Interviewer: The target is the ribosomal silencing factor RsfS from a Nitrospinota bacterium: MKKDFTPDQKKQIYACYHALMDKKAEEVLVLDLRGISSVADFFVICHGGSQRQVQAISDNVEQAFRSGGVKDYRVEGRETGTWVLMDFHDIVVHVFYHTARAFYALENLWSDARTLEGREIQAWG

The starting binder is a nanobody: QVQLQESGGGLVQAGGSLRLSCAASGSIVSFDSMGWYRQAPGKQRELVAVIIFSLILYADSVKGRFTISRDNAKNTVYLQMDSLRPEDTAVYYCNAIKATDDIYEYWGQGTQVTVSS

Modelled complex:
């Protein structure tokens, strides 16, 4: 199912994507789950090349959402930097250390979900 | 070491129900993720349901029919399978993940579920 994006959605997704790219997150995947899952509207999945980079990516993403006014969010796994989950309500972000097998299994759950292209997201900026 | 033990598999008629259990033992008292995979003969193992931290996820093919839950006090994950279909026939595997200095993945030995028409 294809749906338009609201201005707020474009702003949040762009800010998230920019924060990921600023810290050189790899293999960024943005899944549109609207109408498919009630867990979130969007999943963002990526990895970093080191646990310190994963933490840096996660910090930058968290700051971007805080700057955008998101409150009462949850961050799990940050201390180790191996698998960080950040629950910003409508958007859930997973940052993995690159060897994380769960990353590939997780994205296979929604093989019929639309993936947003980086060029599309960047045009929203 | 960490061991995962599945139970609750068996033969059931289509439309029936089964409840799978997977108990973890060993030095790890909590996992960041616990879930269920299945593998039918000649097919790749596929994810059925998983609890990742506080997040619960289901494969499209089982949504509304299967329910995953866990009991942290017993270090056990459950899969309630309702409205079973012949295509649900598979070996069901328990999976657990602990993320510390790396990602450590653990698998059970599997339990057979057979759904007859």
């Amino acid at each position: 199912m294809k749906k338009d994006f609201t201005p707020d959605q474009k702003k949040q997704i762009y800010a998230c994507y920019h924060a990921l790219m600023d810290k050189k997150a790899e293999e960024v995947l943005v899944l549109d789950l609207r109408g498919i899952s009630s867990v979130a509207d969007f999943f963002v999945i990526c990895h970093g090349g080191s646990q310190r980079q994963v933490q840096a990516i996660s910090d930058n993403v968290e700051q971007a959402f805080r700057s955008g006014g998101v409150k009462d969010y949850r961050v799990e796994g940050r201390e180790t930097g191996t698998w960080v989950l950040m629950d910003f309500h409508d958007i859930v972000v997973h940052v993995f250390y690159h060897t994380a097998r769960a990353f590939y299994a997780l994205e296979n759950l929604w093989s019929d979900a639309r993936t947003l292209e980086g060029r599309e997201i960047q045009a929203w900026g | 070491q960490v061991q995962l033990q599945e139970s609750g598999g068996g033969l059931v008629q289509a439309g029936g129900s089964l409840r799978l259990s997977c108990a973890a033992s060993g030095s790890i008292v909590s996992f960041d993720s616990m879930g269920w995979y299945r593998q039918a003969p000649g097919k790749q193992r596929e994810l059925v349901a998983v609890i990742i931290f506080s997040l619960i996820l289901y494969a499209d093919s089982v949504k509304g029919r299967f329910t995953i839950s866990r009991d942290n006090a017993k270090n056990t994950v459950y899969l309630q399978m309702d409205s079973l279909r012949p295509e649900d026939t598979a070996v069901y595997y328990c999976n657990a993940i602990k993320a510390t200095d790396d990602i450590y993945e653990y698998w059970g030995q599997g339990t057979q579920v057979t759904v007859s028409s």

How does it sit on the target?

Designer: Every structure and outcome here is a computed prediction, with nothing measured experimentally. Numbering runs sequentially along each chain, not by an antibody scheme.

The binder's CDR2 loop lays Ile52, Phe53, Leu55 and Leu57 across a hydrophobic patch that includes target Val39, Phe43, Trp83, Leu85 and Trp110. Target Trp83 is a hub, touched by all three CDR loops. CDR3 also makes backbone hydrogen bonds to target Gln51 and Thr82. This is our first working design.

Interviewer: What happens with leucine in place of binder Phe53 and aspartate in place of Ser54?

Designer: Phe53 lies against target Glu76, Gly77, Trp83 and Leu85, and Ser54 hydrogen-bonds to target Arg74. Predicted affinity falls sharply, and no reliable pose emerges. Losing the ring may hurt, as may putting an acid near target Glu76, but the pair cannot separate these effects.

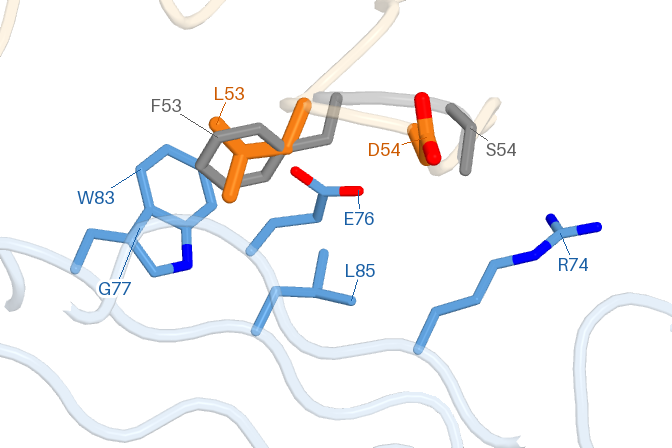
Leucine and aspartate in place of binder Phe53 and Ser54, with old side chains gray, new ones orange, and target Arg74, Glu76, Trp83 and Leu85 blue. Here and below, any dashes link polar atoms that lie close in one sampled model; a bond that most other predictions lack is treated as absent in the text.

Interviewer: And glycine in place of Phe53, alone?

Designer: That removes the ring lying against target Trp83 and Leu85. Predicted affinity is far lower, with no dependable placement. The side chain evidently matters, probably for its packing, though glycine may also loosen the loop.

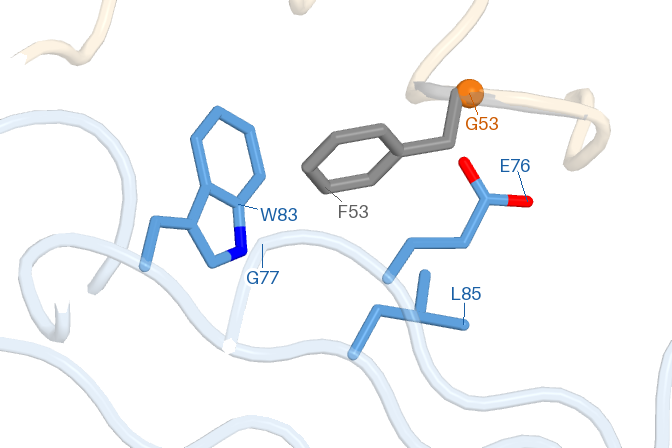
Glycine in place of binder Phe53, laid onto the earlier pose beside target Glu76, Gly77, Trp83 and Leu85.

Interviewer: What about proline in place of Ser33, in CDR1?

Designer: Ser33 rests against target Trp83. The replacement is predicted to be very harmful, and the binding geometry becomes uncertain. Proline restricts the backbone and lacks an amide hydrogen, so it may distort this part of the binder.

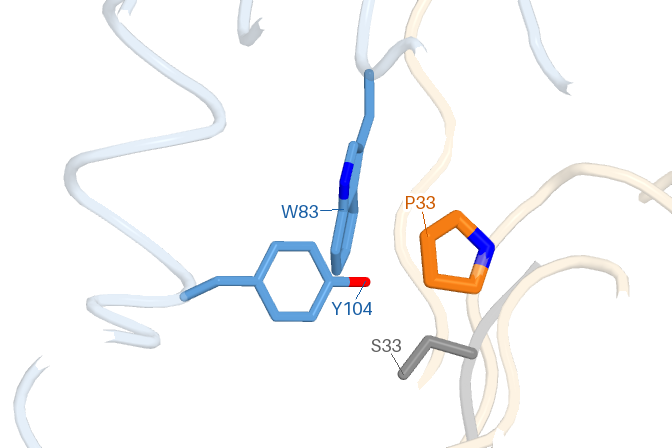
Proline in place of binder Ser33, near target Trp83 and Tyr104.

Interviewer: In CDR3, how do aspartate in place of Lys98 and serine in place of Thr100 fare?

Designer: Lys98 has no lasting target contact, while the backbone of Thr100 bonds to target Thr82. Predicted affinity falls, leaving no trustworthy pose. Serine could keep a backbone bond, so the contacts do not explain the loss; an altered loop shape is one possibility.

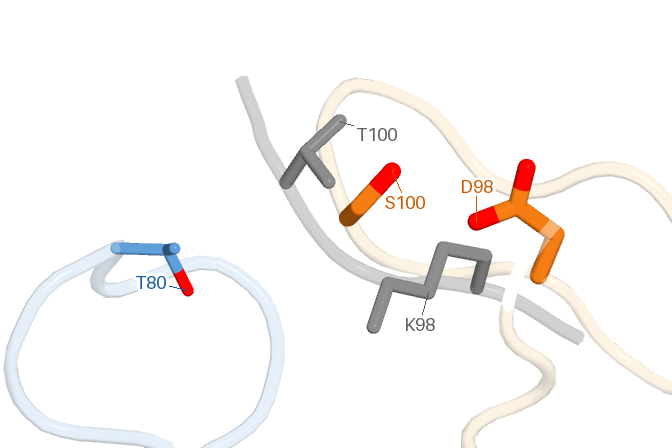
Aspartate and serine in place of binder Lys98 and Thr100, with target Thr80.

Interviewer: Suppose the binder has tyrosine in place of Phe53 and leucine in place of Ala99?

Designer: Phe53 sits by target Trp83, and Ala99 touches target Thr82. The pair is predicted to be harmless but brings no clear gain, so the working design stays.

Tyr53 keeps the ring's contacts and adds a hydrogen bond to the backbone of target Trp83. Leu99 touches target Thr82 and Trp83. Meanwhile binder Ser33 and Ile97 lose that tryptophan, Ile97 gains target Phe103 and Tyr104, and binder Glu105 also reaches Phe103. The gains and losses may cancel.

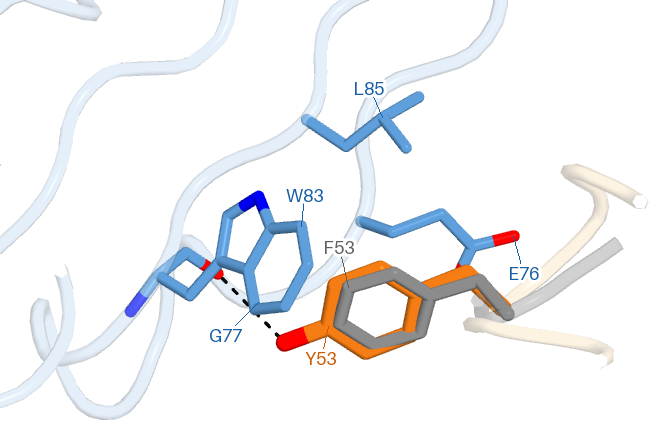
Tyrosine in place of binder Phe53, among target Glu76, Gly77, Trp83 and Leu85.

Interviewer: What of methionine in place of binder Ser54, with glutamate in place of Asp101?

Designer: Ser54 bonds to target Arg74, and the backbone of Asp101 to target Gln51. Predicted affinity falls steeply, and the binder finds no convincing position. Methionine lacks serine's hydroxyl and may suit that charged spot poorly, but either replacement could be responsible.

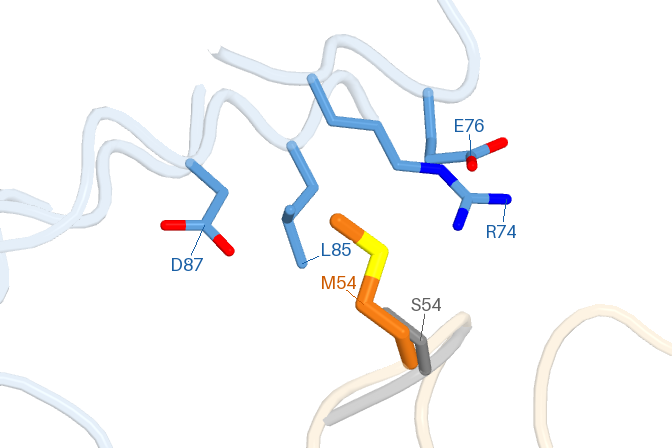
Methionine in place of binder Ser54, near target Arg74, Glu76, Leu85 and Asp87.

Interviewer: And leucine in place of binder Ala59, with proline in place of Asp101?

Designer: Ala59 only grazes target Leu109, and Asp101 has that backbone bond to target Gln51. Predicted affinity is lower, and the pose is too doubtful to read. Proline might bend CDR3 away from the bond, or leucine might crowd its surroundings.

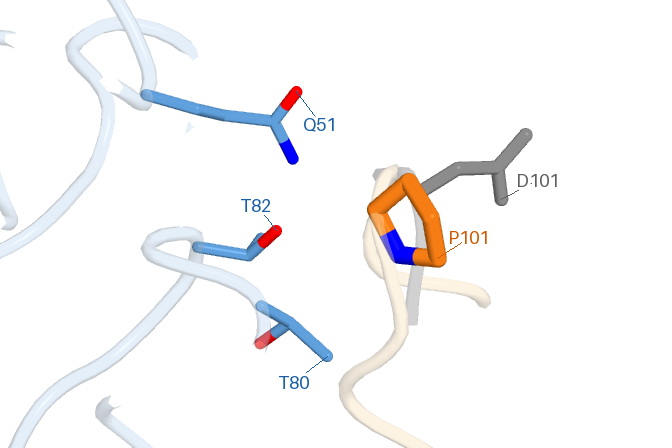
Proline in place of binder Asp101, laid onto the earlier pose beside target Gln51, Thr80 and Thr82.

Interviewer: How about valine in place of binder Ile52 and tryptophan in place of Glu105?

Designer: Ile52 contacts target Trp83, and Glu105 forms a salt bridge with target Arg101. The combination is predicted to be harmful, with no settled pose. Valine offers less surface and tryptophan cannot form the salt bridge, so either could contribute.

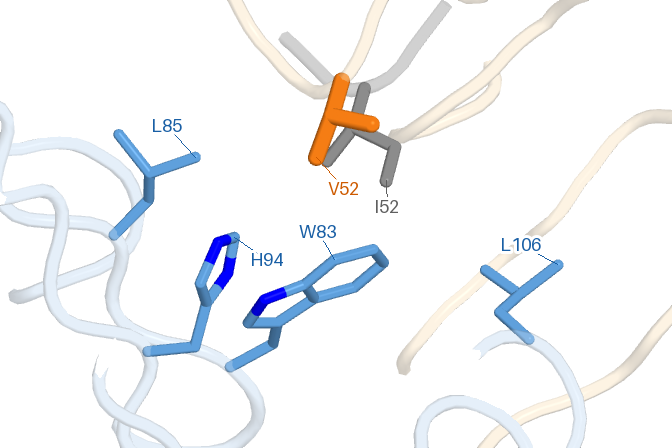
Valine in place of binder Ile52, with target Trp83, Leu85, His94 and Leu106.

Interviewer: What follows from isoleucine in place of binder Phe53 and tyrosine in place of Ser54?

Designer: The old residues supply the ring against target Trp83 and the bond to target Arg74. Predicted affinity is much lower, and no reliable contacts can be read. Given the glycine design, I suspect the missing ring, which leaves the effect of tyrosine at 54 open.

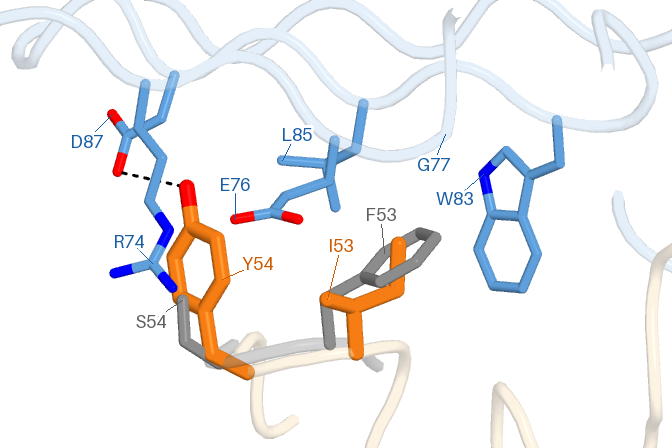
Isoleucine and tyrosine in place of binder Phe53 and Ser54, near target Arg74, Glu76, Trp83 and Asp87.

Interviewer: And leucine in place of binder Ile52, with isoleucine in place of Leu57?

Designer: Ile52 meets target Trp83, while Leu57 lies against target Val39, Phe43, Leu109 and Trp110. Predicted affinity rises, and both replacements enter the working design.

Leu52 still touches target Trp83, and Ile57 keeps its partners except target Leu109. The contacts alone do not explain the gain. Moving a side-chain branch may improve the fit at either position while preserving size and hydrophobicity.

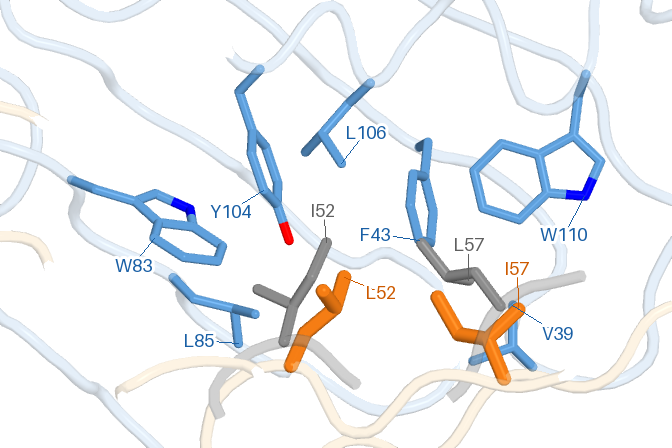
Leucine and isoleucine in place of binder Ile52 and Leu57, with target Val39, Phe43, Trp83 and Trp110.

Interviewer: From there, what about tyrosine in place of both Ser33 and Ile57 on the binder?

Designer: Ser33 adjoins target Trp83, and Ile57 nestles against target Val39, Phe43 and Trp110. Predicted affinity falls a long way, without a credible pose. One or both sites probably lack room for a large ring.

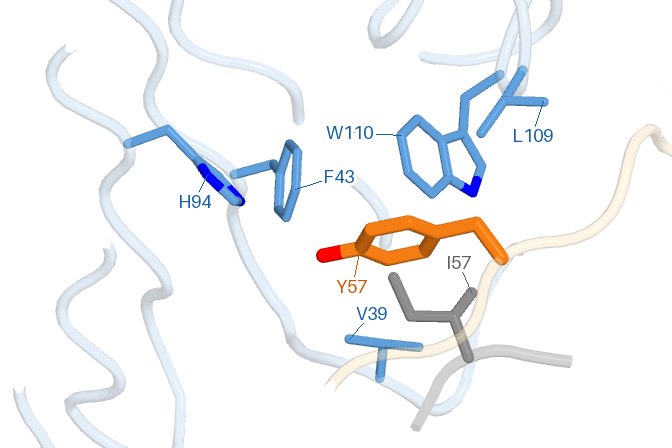
Tyrosine in place of binder Ile57, near target Val39, Phe43, His94, Leu109 and Trp110.

Interviewer: What does tyrosine in place of binder Phe53 do by itself?

Designer: Phe53 still touches target Glu76, Gly77, Trp83 and Leu85. The replacement is predicted to be helpful and joins the working design.

Tyr53 retains those contacts and hydrogen-bonds to the backbone of target Trp83, so its hydroxyl likely anchors a ring that already fits. The same bond came with no net gain earlier, perhaps because binder Leu99 offset it or because positions 52 and 57 differed.

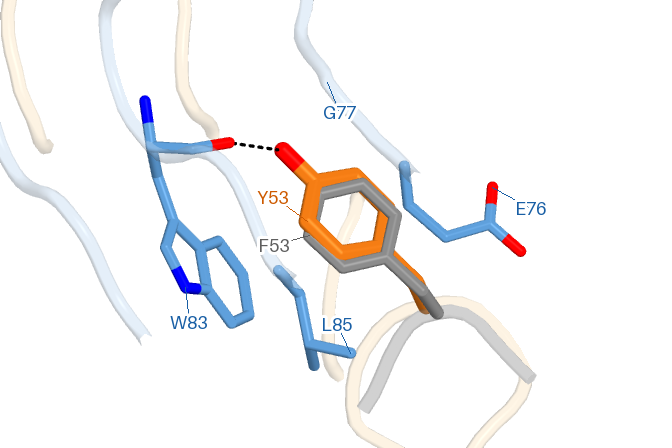
Tyrosine in place of binder Phe53, beside target Glu76, Gly77, Trp83 and Leu85.

Interviewer: And isoleucine in place of that Tyr53?

Designer: Tyr53 provides both the ring packing and the bond to target Trp83. Predicted affinity is far lower, so tyrosine stays.

The binder shifts, with Ile53 and Leu55 making backbone hydrogen bonds to target Glu76. Binder Ser33, Leu55 and Ile57 lose target Trp83, Val39 and Trp110, respectively. This suggests that the flat ring positions the wider interface in a way that a branched hydrophobic side chain cannot.

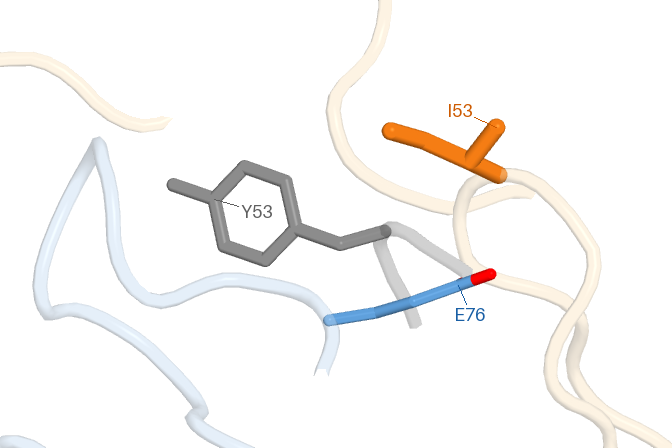
Isoleucine in place of binder Tyr53 near target Glu76, with the old binder laid onto the new pose.

Interviewer: How do tyrosine in place of binder Ser54 and serine in place of Asp102 fare?

Designer: In the working design, Ser54 now bonds to target Glu76, and Asp102 just brushes target Thr82 and His98. Predicted affinity is higher, and both replacements are carried forward.

Tyr54 lies against target Arg74, Glu76 and Asp87 and hydrogen-bonds to that aspartate, while Ser102 only skims target Thr82. Binder Leu52 gains target Leu106, although binder Tyr53, Lys63 and Ile103 lose contact with target Gly77, Ser38 and Phe96, respectively.

Tyr54 seems the likelier contributor, since its ring can rest along charged side chains while its hydroxyl bonds, but no design isolates it. Its earlier pairing probably suffered from isoleucine at 53.

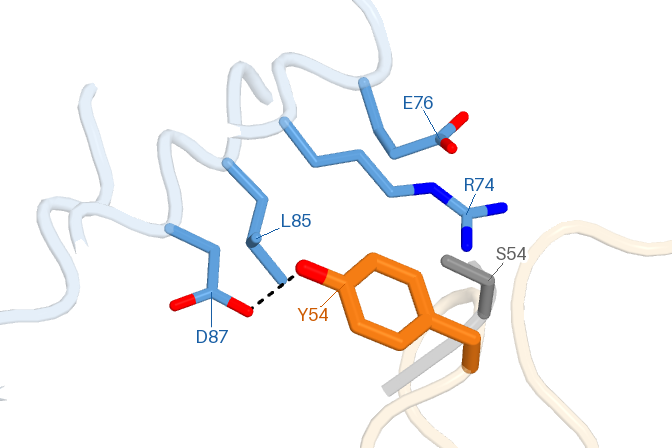
Tyrosine in place of binder Ser54, with target Arg74, Glu76, Leu85 and Asp87.

Interviewer: What about isoleucine in place of binder Val29 and leucine in place of Ile97?

Designer: Val29 makes no consistent target contact, and Ile97 now rests on target Tyr104. Predicted affinity falls, so neither is kept.

Ile29 still has no regular partner, and Leu97 gives up target Tyr104 for a faint touch on target Trp83. Binder Glu105 loses target Phe103, while binder Asp32 gains target Trp83 and binder Thr100 adds a backbone bond to target Gln51. The lost packing on the target's helix may outweigh these additions.

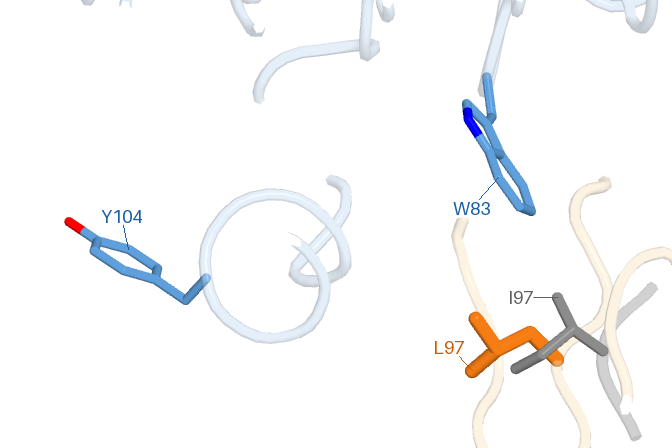
Leucine in place of binder Ile97, near target Trp83 and Tyr104.

Interviewer: Which design comes out best overall?

Designer: The one carrying Leu52, Tyr53, Tyr54, Ile57 and Ser102. Its predicted affinity is far higher than at the start, and its interface is modelled with confidence.

Its sequence is: QVQLQESGGGLVQAGGSLRLSCAASGSIVSFDSMGWYRQAPGKQRELVAVILYYLIIYADSVKGRFTISRDNAKNTVYLQMDSLRPEDTAVYYCNAIKATDSIYEYWGQGTQVTVSS

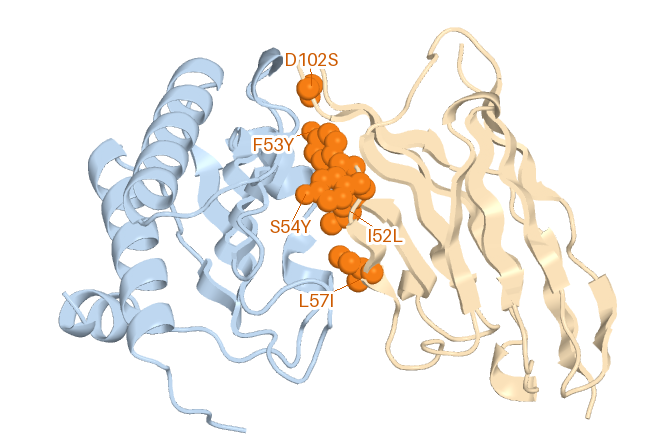
The whole final complex, with the target pale blue, the binder pale orange, and side chains that differ from the start as orange spheres.

Interviewer: So what does this target want from a binder?

Designer: Above all, the predictions favor an aromatic ring at binder position 53, preferably tyrosine, which packs against target Trp83 and bonds to its backbone. Around it they favor medium-sized aliphatic side chains on the hydrophobic patch: Leu52 and Ile57, which arrived together, and the unchanged Leu55. Tyrosine at 54, introduced alongside Ser102, appears to suit the charged edge formed by target Arg74, Glu76 and Asp87.

They also favor keeping binder Ser33 beside target Trp83, binder Ile97 on target Tyr104, and the CDR3 backbone bonds to target Gln51 and Thr82. The clearest things to avoid are losing the ring at 53 and putting proline at 33. With less certainty, because the replacements came in pairs, the predictions also disfavor bulky rings at 33, 57 or 105, a charge reversal at 98 and proline at 101.